User: The target is a DUF2147 domain-containing protein from Rhodomicrobium: MKVFHLAAVAGLLIAGPAFAQPKSAAPKPAPAAPAAPAVPSVLGEWLVEDGTAQVRVVSCADGVWGIISWTKGEPGVDSKNPDPAKQTRSVLGMPILLGMKPSADKPGRFDGEVYNAEEGDNYISHISLSSPDVLRIEGCVLGGWICGGQDWTRVNTPPQKGALTDQAVCSELPR

The starting binder is a nanobody: QVQLQESGGGLVQPGGSLRLSCAASGTLLSLSLMGWYRQAPGKERELVASINRDGRTYYAESVEGRFTISRDNVKNTLYLQMNSLKPEDTAMYYCRDTIFGSWGQGTQVTVSS

Predicted starting complex, target first:
């Protein structure tokens, strides 16, 4: 095995004492903390404005996504989707906030698309906090020139036993 | 879930007027971007007019100056006043929340020469 060049940093190898740590002093992974964020964020569980569904907002490697996590009644299927392969998927677990990215010029805002399953249509979309517990979601037409929106309310219920982690949601997210 | 019912369509001569109504149930119209769309035979649906929560309006160029969108928040009703109607305005007209709504059955407007 080739070691680093000795020019890497004059003091590099002197790390031997710090590295001779006992097995019991092995670096510990950070504790898994299902705790609420220290600063209010767009992530988490949200009740839509008319109370008929909840949306779980998660951060994935390819953006911020929102999935339907609960429906007031039977969820039904995504029958209006323009992709026939998606027309039989359950509304439960379906993404509706799609690949949201931090806005280039509006701090705290995320930009992407929102999916309207009643129509099978996507719209240019923006999300941001209007307060710690209120998410403003906007959808737009005419290339983003005309927008309308809703206010979604944070759901502060602790995660249920067996609920997927955000990472697991991102891995299984149907894109 | 918002349910919307379009009404007020009919047969009218060129130059005539109609007023379309869109009665909403379950949701206040002032909370969203509301719009009127139309679809003529063989054409795509097009946004004709919209009004946002603040009362700001948009009109397609083909109807500007002839059509007026308005709402009555007490009656929870959206209107489209259509004046100086032309045969080209013949279409099925729909109202909806522009982003979060679904398509209703619409109301037929026929302008016959």
């Amino acid at each position: 095995m080739k070691v680093f060049h000795l020019a890497a940093v004059a003091g590099l190898l002197i790390a031997g004492p710090a590295f001779a740590q006992p097995k019991s002093a092995a670096p510990k992974p950070a504790p898994a903390a299902p705790a609420a964020p220290a600063v209010p964020s767009v992530l988490g569980e949200w009740l839509v404005e008319d109370g008929t569904a909840q949306v779980r907002v998660v951060s994935c490697a390819d953006g911020v996504w929102g999935i339907i996590s609960w429906t007031k009644g039977e969820p039904g299927v995504d029958s209006k989707n323009p992709d026939p392969a998606k027309q039989t998927r359950s509304v439960l677990g379906m993404p509706i906030l799609l690949g949201m990215k931090p806005s280039a010029d509006k701090p705290g805002r995320f930009d992407g698309e929102v999916y309207n399953a009643e129509e099978g249509d996507n719209y240019i979309s923006h999300i941001s906090l209007s307060s710690p517990d209120v998410l403003r979601i906007e959808g737009c037409v005419l290339g983003g020139w005309i927008c309308g929106g809703q206010d979604w309310t944070r759901v502060n219920t602790p995660p249920q036993k067996g609920a997927l982690t955000d990472q697991a949601v991102c891995s299984e997210l149907p894109r | 879930q918002v349910q919307l019912q379009e009404s007020g369509g009919g047969l009218v001569q060129p130059g005539g007027s109609l007023r379309l109504s869109c009665a909403a149930s379950g949701t206040l119209l002032s909370l969203s971007l509301m719009g009127w769309y139309r679809q003529a035979p063989g054409k795509e649906r097009e946004l004709v007019a919209s009004i946002n929560r603040d009362g700001r309006t948009y009109y397609a160029e083909s109807v500007e100056g002839r059509f007026t969108i308005s709402r009555d928040n007490v009656k929870n009703t959206l209107y489209l006043q259509m004046n100086s109607l032309k045969p080209e305005d013949t279409a099925m007209y729909y109202c909806r929340d522009t982003i979060f709504g679904s398509w209703g059955q619409g109301t037929q407007v026929t302008v016959s020469s």

Where do they meet?

Advisor: The modelled site spans target strands around N116, Y123 and R136 to D151, plus loops bearing E49, E118 and E119. Numbering is sequential along each chain, not an antibody scheme. All structures are computed, and every effect on binding comes from a calculated interface score rather than a measurement.

User: Each step builds on the best design so far, the parent. What do L33Y and S102Y do together?

Advisor: L33 in CDR1 rests against target I146, C147 and G148, and S102 in CDR3 against target E118. The pair is far inferior by the score, with no reliable pose. Either ring may crowd the interface, but their effects cannot be separated.

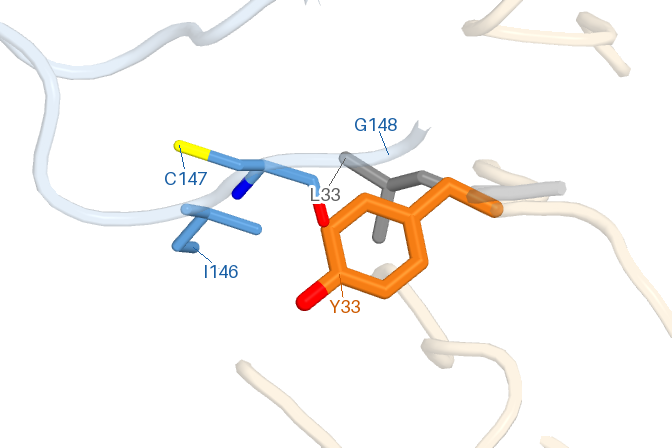
L33Y is overlaid on the parent's pose near target I146, C147 and G148, with the old side chain gray, the new orange and target residues blue. These views use one predicted model apiece and draw its polar contacts as dashes; a bond that most other predictions lack is treated as absent in the text.

User: What about G101I?

Advisor: The backbone of G101 in CDR3 hydrogen-bonds to target N116. By the score, this replacement is far inferior, and its placement is uncertain. The loop probably needs glycine's small size or backbone freedom.

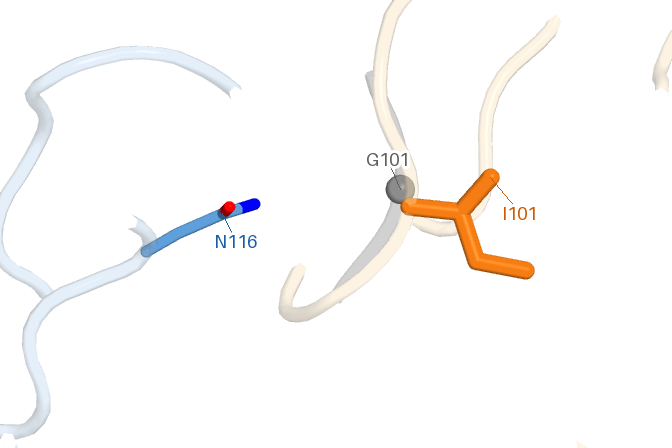
G101I is overlaid on the parent's pose beside target N116.

User: And S102R?

Advisor: S102 touches target E118, and replacing it proves inferior. The pose shifts, putting R102 against target H5. Binder T27, L31 and R53 gain bonds to target E49, G149 and E138, respectively. Arginine may be too long for serine's place, despite the nearby negative charge.

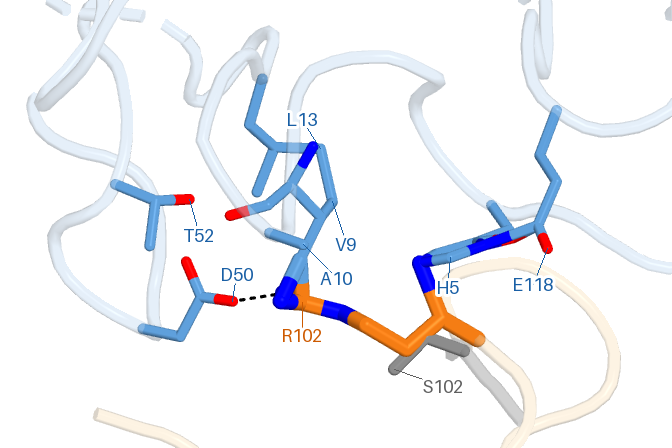
S102R appears with the old binder overlaid on the new pose, among target residues including H5 and E118.

User: How does I99T fare?

Advisor: I99 in CDR3 nestles against target Y123, G139 and C140, its backbone bonded to target N116. The variant is far inferior by the score and has no dependable pose. Smaller, polar threonine likely cannot reproduce isoleucine's fit.

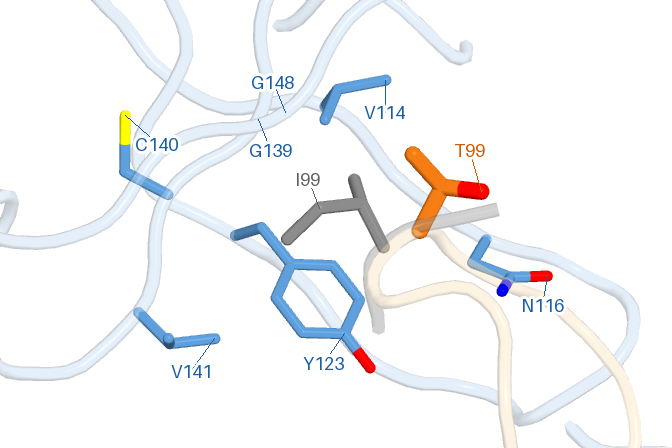
I99T is overlaid on the parent's pose near target N116, Y123, G139 and C140.

User: What happens with Y58H?

Advisor: Y58 in CDR2 lies against target L142, W145 and I146. This step is superior by the score and becomes the parent. H58 holds no steady contact, but binder L31 gains a backbone-to-backbone hydrogen bond with target G149, and binder R53 a salt bridge with target E138. The smaller ring may let the nanobody settle better elsewhere.

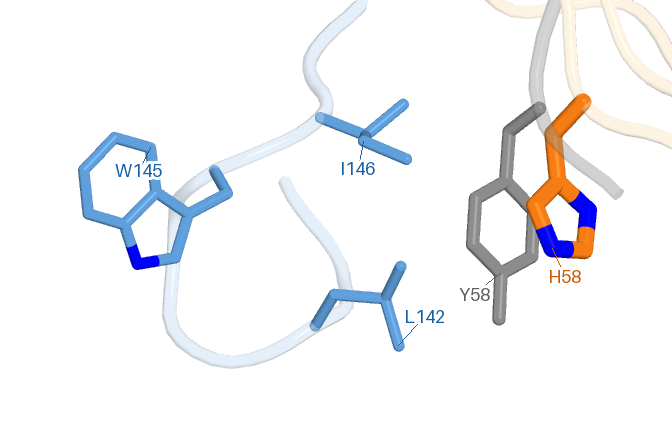
Y58H is shown with target L142, W145 and I146.

User: And F100T?

Advisor: F100 in CDR3 presses on target I137, G149 and Q150. Threonine is far inferior, leaving the pose unresolved. It probably cannot fill the space the aromatic ring occupies.

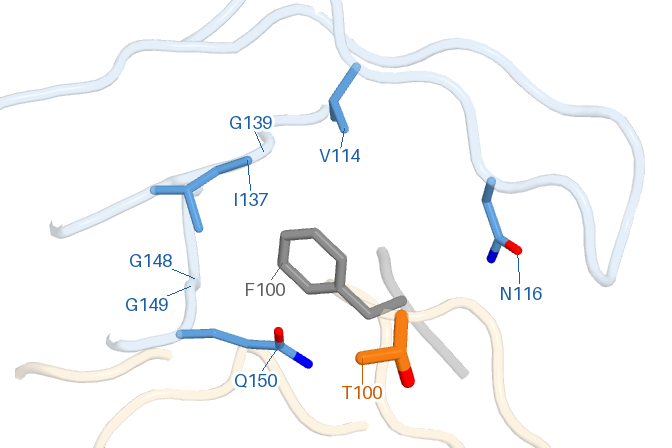
F100T is overlaid on the parent's pose near target I137, G149 and Q150.

User: What does I99M do?

Advisor: I99 still contacts target N116, Y123, G139 and C140. The score rates methionine far inferior, and no trustworthy pose emerges. Methionine is nonpolar but unbranched, suggesting that hydrophobicity alone is insufficient.

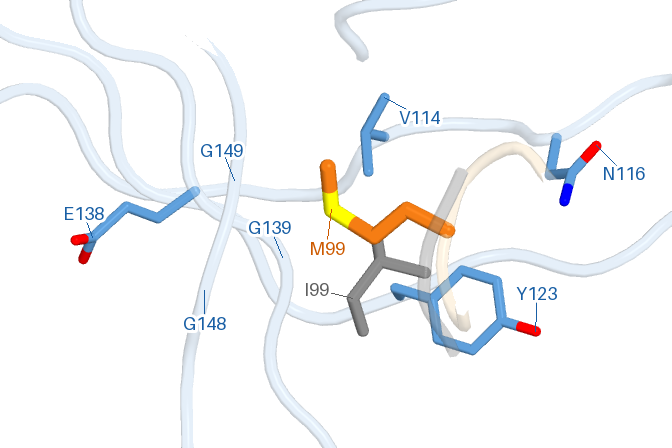
I99M is shown with target V114, N116, Y123 and G139.

User: And I99V?

Advisor: The same isoleucine contacts are at stake. Valine is also far inferior, with uncertain placement. It keeps the branching but lacks one carbon, so isoleucine's reach seems to matter.

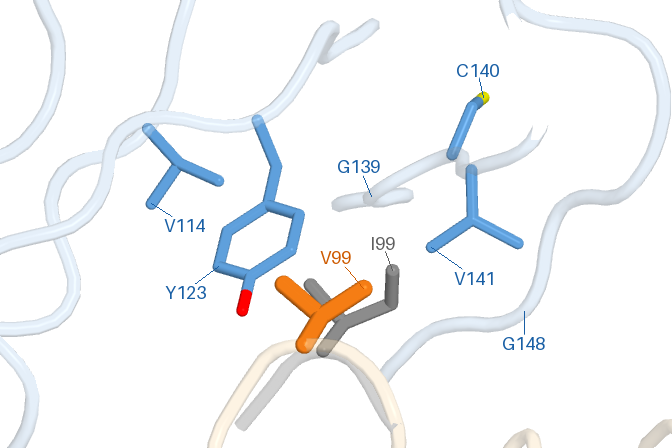
I99V is shown with target Y123, G139 and C140.

User: What about L28I with R53F?

Advisor: The backbone of L28 in CDR1 bonds to target E49. R53 in CDR2 forms a salt bridge with target E138 while close to the like-charged target R136. Together the replacements are far inferior by the score and yield no reliable pose. Branching near the backbone at 28 or a rigid ring at 53 could be responsible.

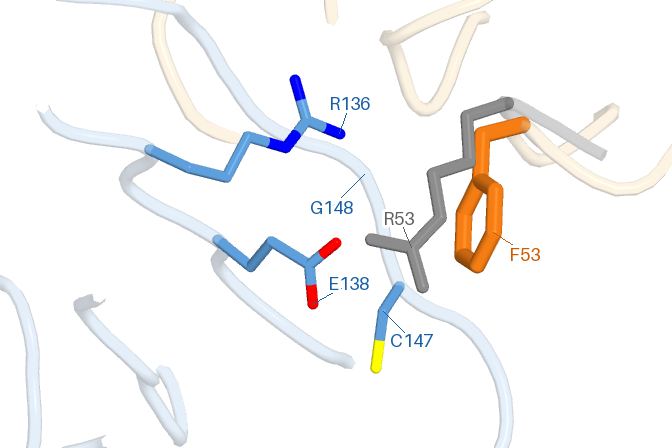
R53F is shown with target R136, E138, C147 and G148.

User: And R56K with T57I?

Advisor: Neither CDR2 residue has a lasting target contact in the parent. The pair is superior by the score, and both carry forward. K56 lies along target W145 and I146 and hydrogen-bonds to the W145 backbone, while I57 only grazes them. Binder N52 gains a bond to the target C147 backbone, and binder L33 and H58 pick up packing against target G148 and L142, respectively. Lysine's nonpolar stem and amine tip plausibly suit this strand, though neither replacement is tested alone.

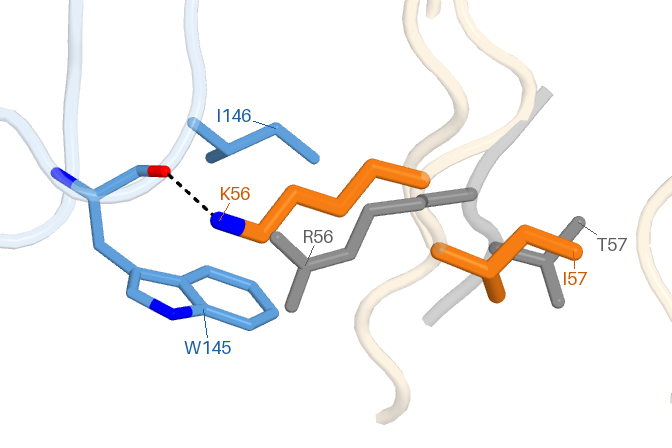
R56K and T57I are shown with target W145 and I146.

User: How does I99H fare?

Advisor: I99 retains its contacts with target N116, Y123, G139 and C140. Histidine comes out far inferior and cannot be placed with confidence. A flat, polar ring presumably mismatches this space.

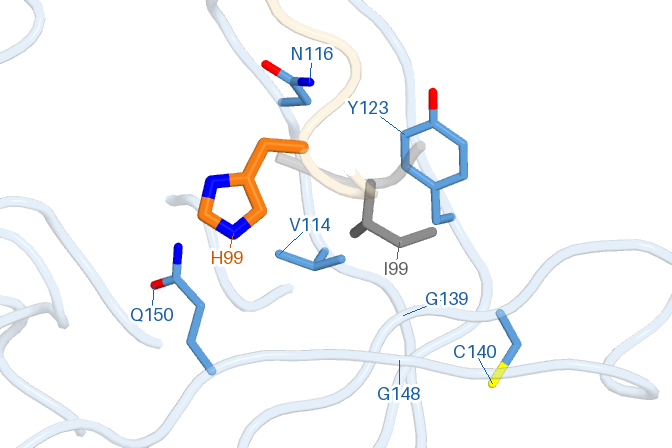
I99H is overlaid on the parent's pose near target N116, Y123, G139 and C140.

User: And I99L?

Advisor: Starting from those same contacts, leucine is far inferior by the score, again without a dependable pose. Since it is isoleucine's isomer, the likely requirement is exact shape.

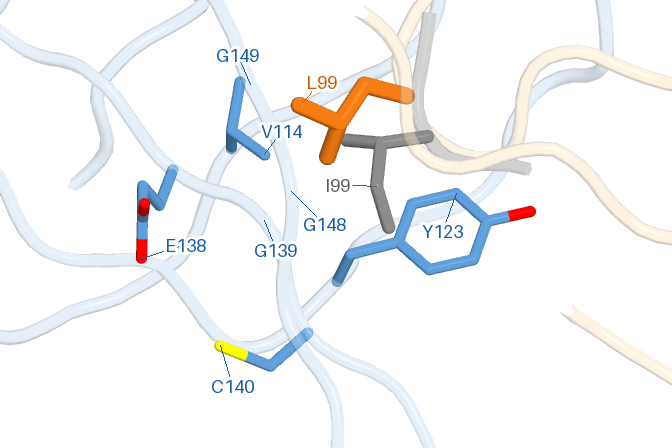
I99L is shown with target Y123, G139 and C140.

User: What does N52Q do?

Advisor: N52 in CDR2 touches target I146 and bonds to the target C147 backbone. This step is far inferior. Q52 only brushes those residues, and binder K56 loses its hold on target W145 and I146. New contacts elsewhere, including a salt bridge from binder R96 to target E119, do not compensate. The extra carbon probably pushes the amide out of position and disturbs the loop.

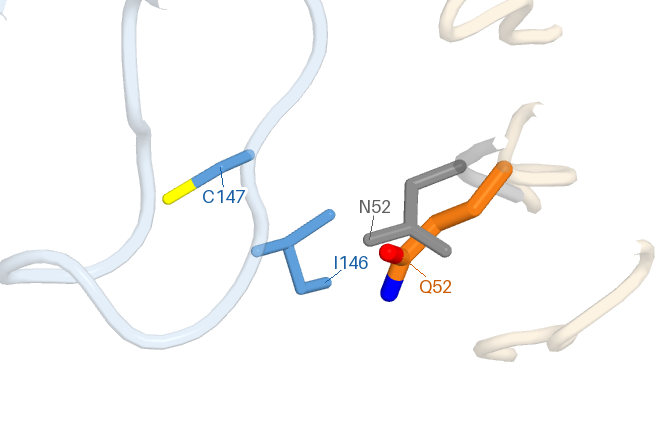
N52Q is shown with target I146 and C147.

User: What about T27R?

Advisor: T27 in CDR1 hydrogen-bonds to target E49. The variant is about level by the score, so the parent stays. R27 forms a salt bridge with that glutamate, while binder W103 loses its backbone bond to target E119. Gain and loss may cancel.

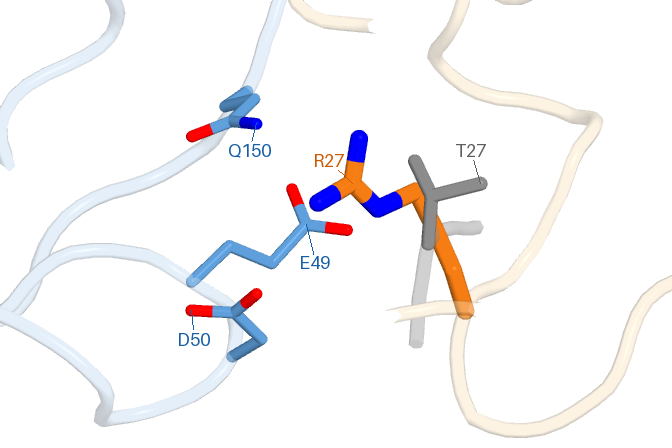
T27R is shown with target E49, D50 and Q150.

User: And R53S?

Advisor: R53 pairs with target E138 but also presses against the positive target R136. By the score, serine is superior, giving a new parent. S53 hardly reaches the target, yet the backbones of binder Q1 and L31 gain bonds to target D50 and R136, respectively. Relief from repulsion and crowding likely outweighs the lost salt bridge.

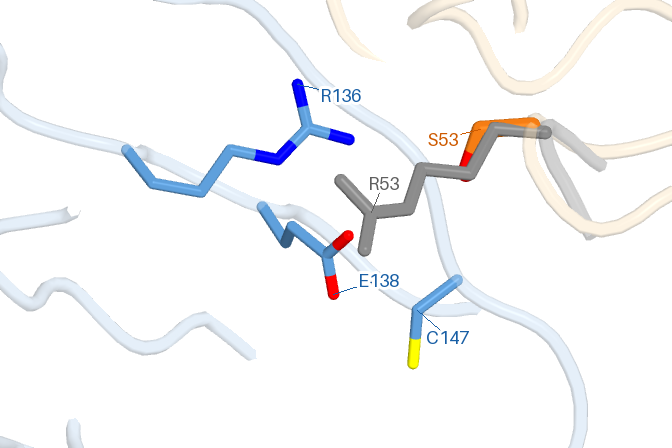
R53S is shown with target R136, E138 and C147.

User: What happens with L31R?

Advisor: L31 in CDR1 bonds through its backbone to target R136 and G149, and leans on target D151. The score is essentially unchanged, and the parent is kept. R31 preserves those contacts and adds salt bridges to target E49 and D151, while the binder V2 backbone bonds to target D50. The added contacts leave the tie unexplained.

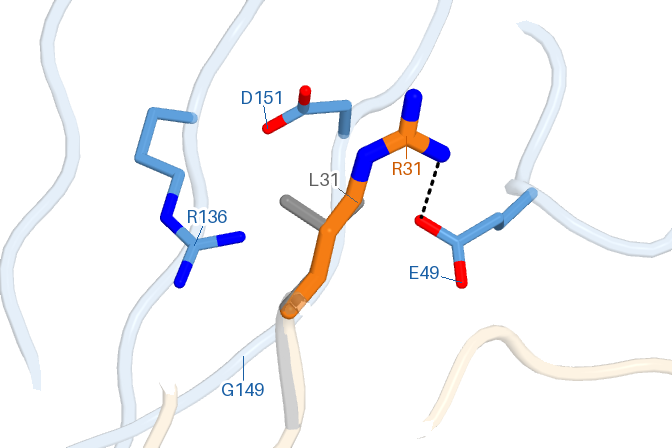
L31R is shown with target E49, R136, G149 and D151.

User: Which design is best overall?

Advisor: The one carrying R53S, R56K, T57I and Y58H, which is far superior to the start by the score and has a confidently predicted interface: QVQLQESGGGLVQPGGSLRLSCAASGTLLSLSLMGWYRQAPGKERELVASINSDGKIHYAESVEGRFTISRDNVKNTLYLQMNSLKPEDTAMYYCRDTIFGSWGQGTQVTVSS

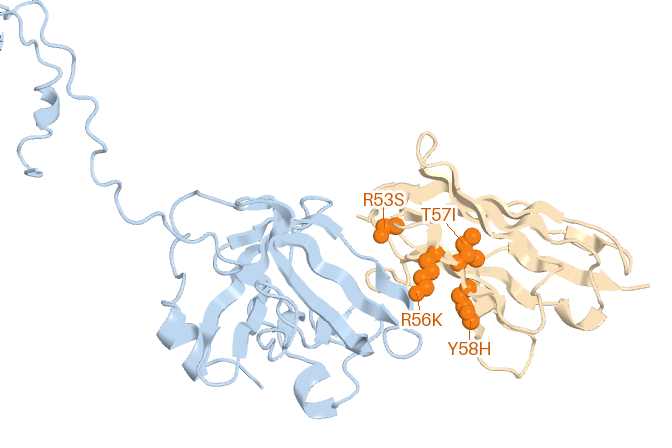
The final complex shows the target in pale blue and the binder in pale orange, with the changed side chains as orange spheres.

User: What does this target want from a binder?

Advisor: The predictions favor a closely fitted CDR3: isoleucine at 99 against target Y123, G139 and C140, phenylalanine at 100, and glycine at 101 beside target N116. In CDR2 they favor asparagine at 52 for the target C147 backbone, a small neutral residue at 53 near target R136, and lysine 56, isoleucine 57 and histidine 58 around target W145. CDR1 contributes backbone bonds from 28 and 31.

They disfavor even conservative replacements at 99, a longer amide at 52, threonine at 100, and bulk at 101 or 102. Extra salt bridges from 27 or 31 bring no clear gain in predicted binding.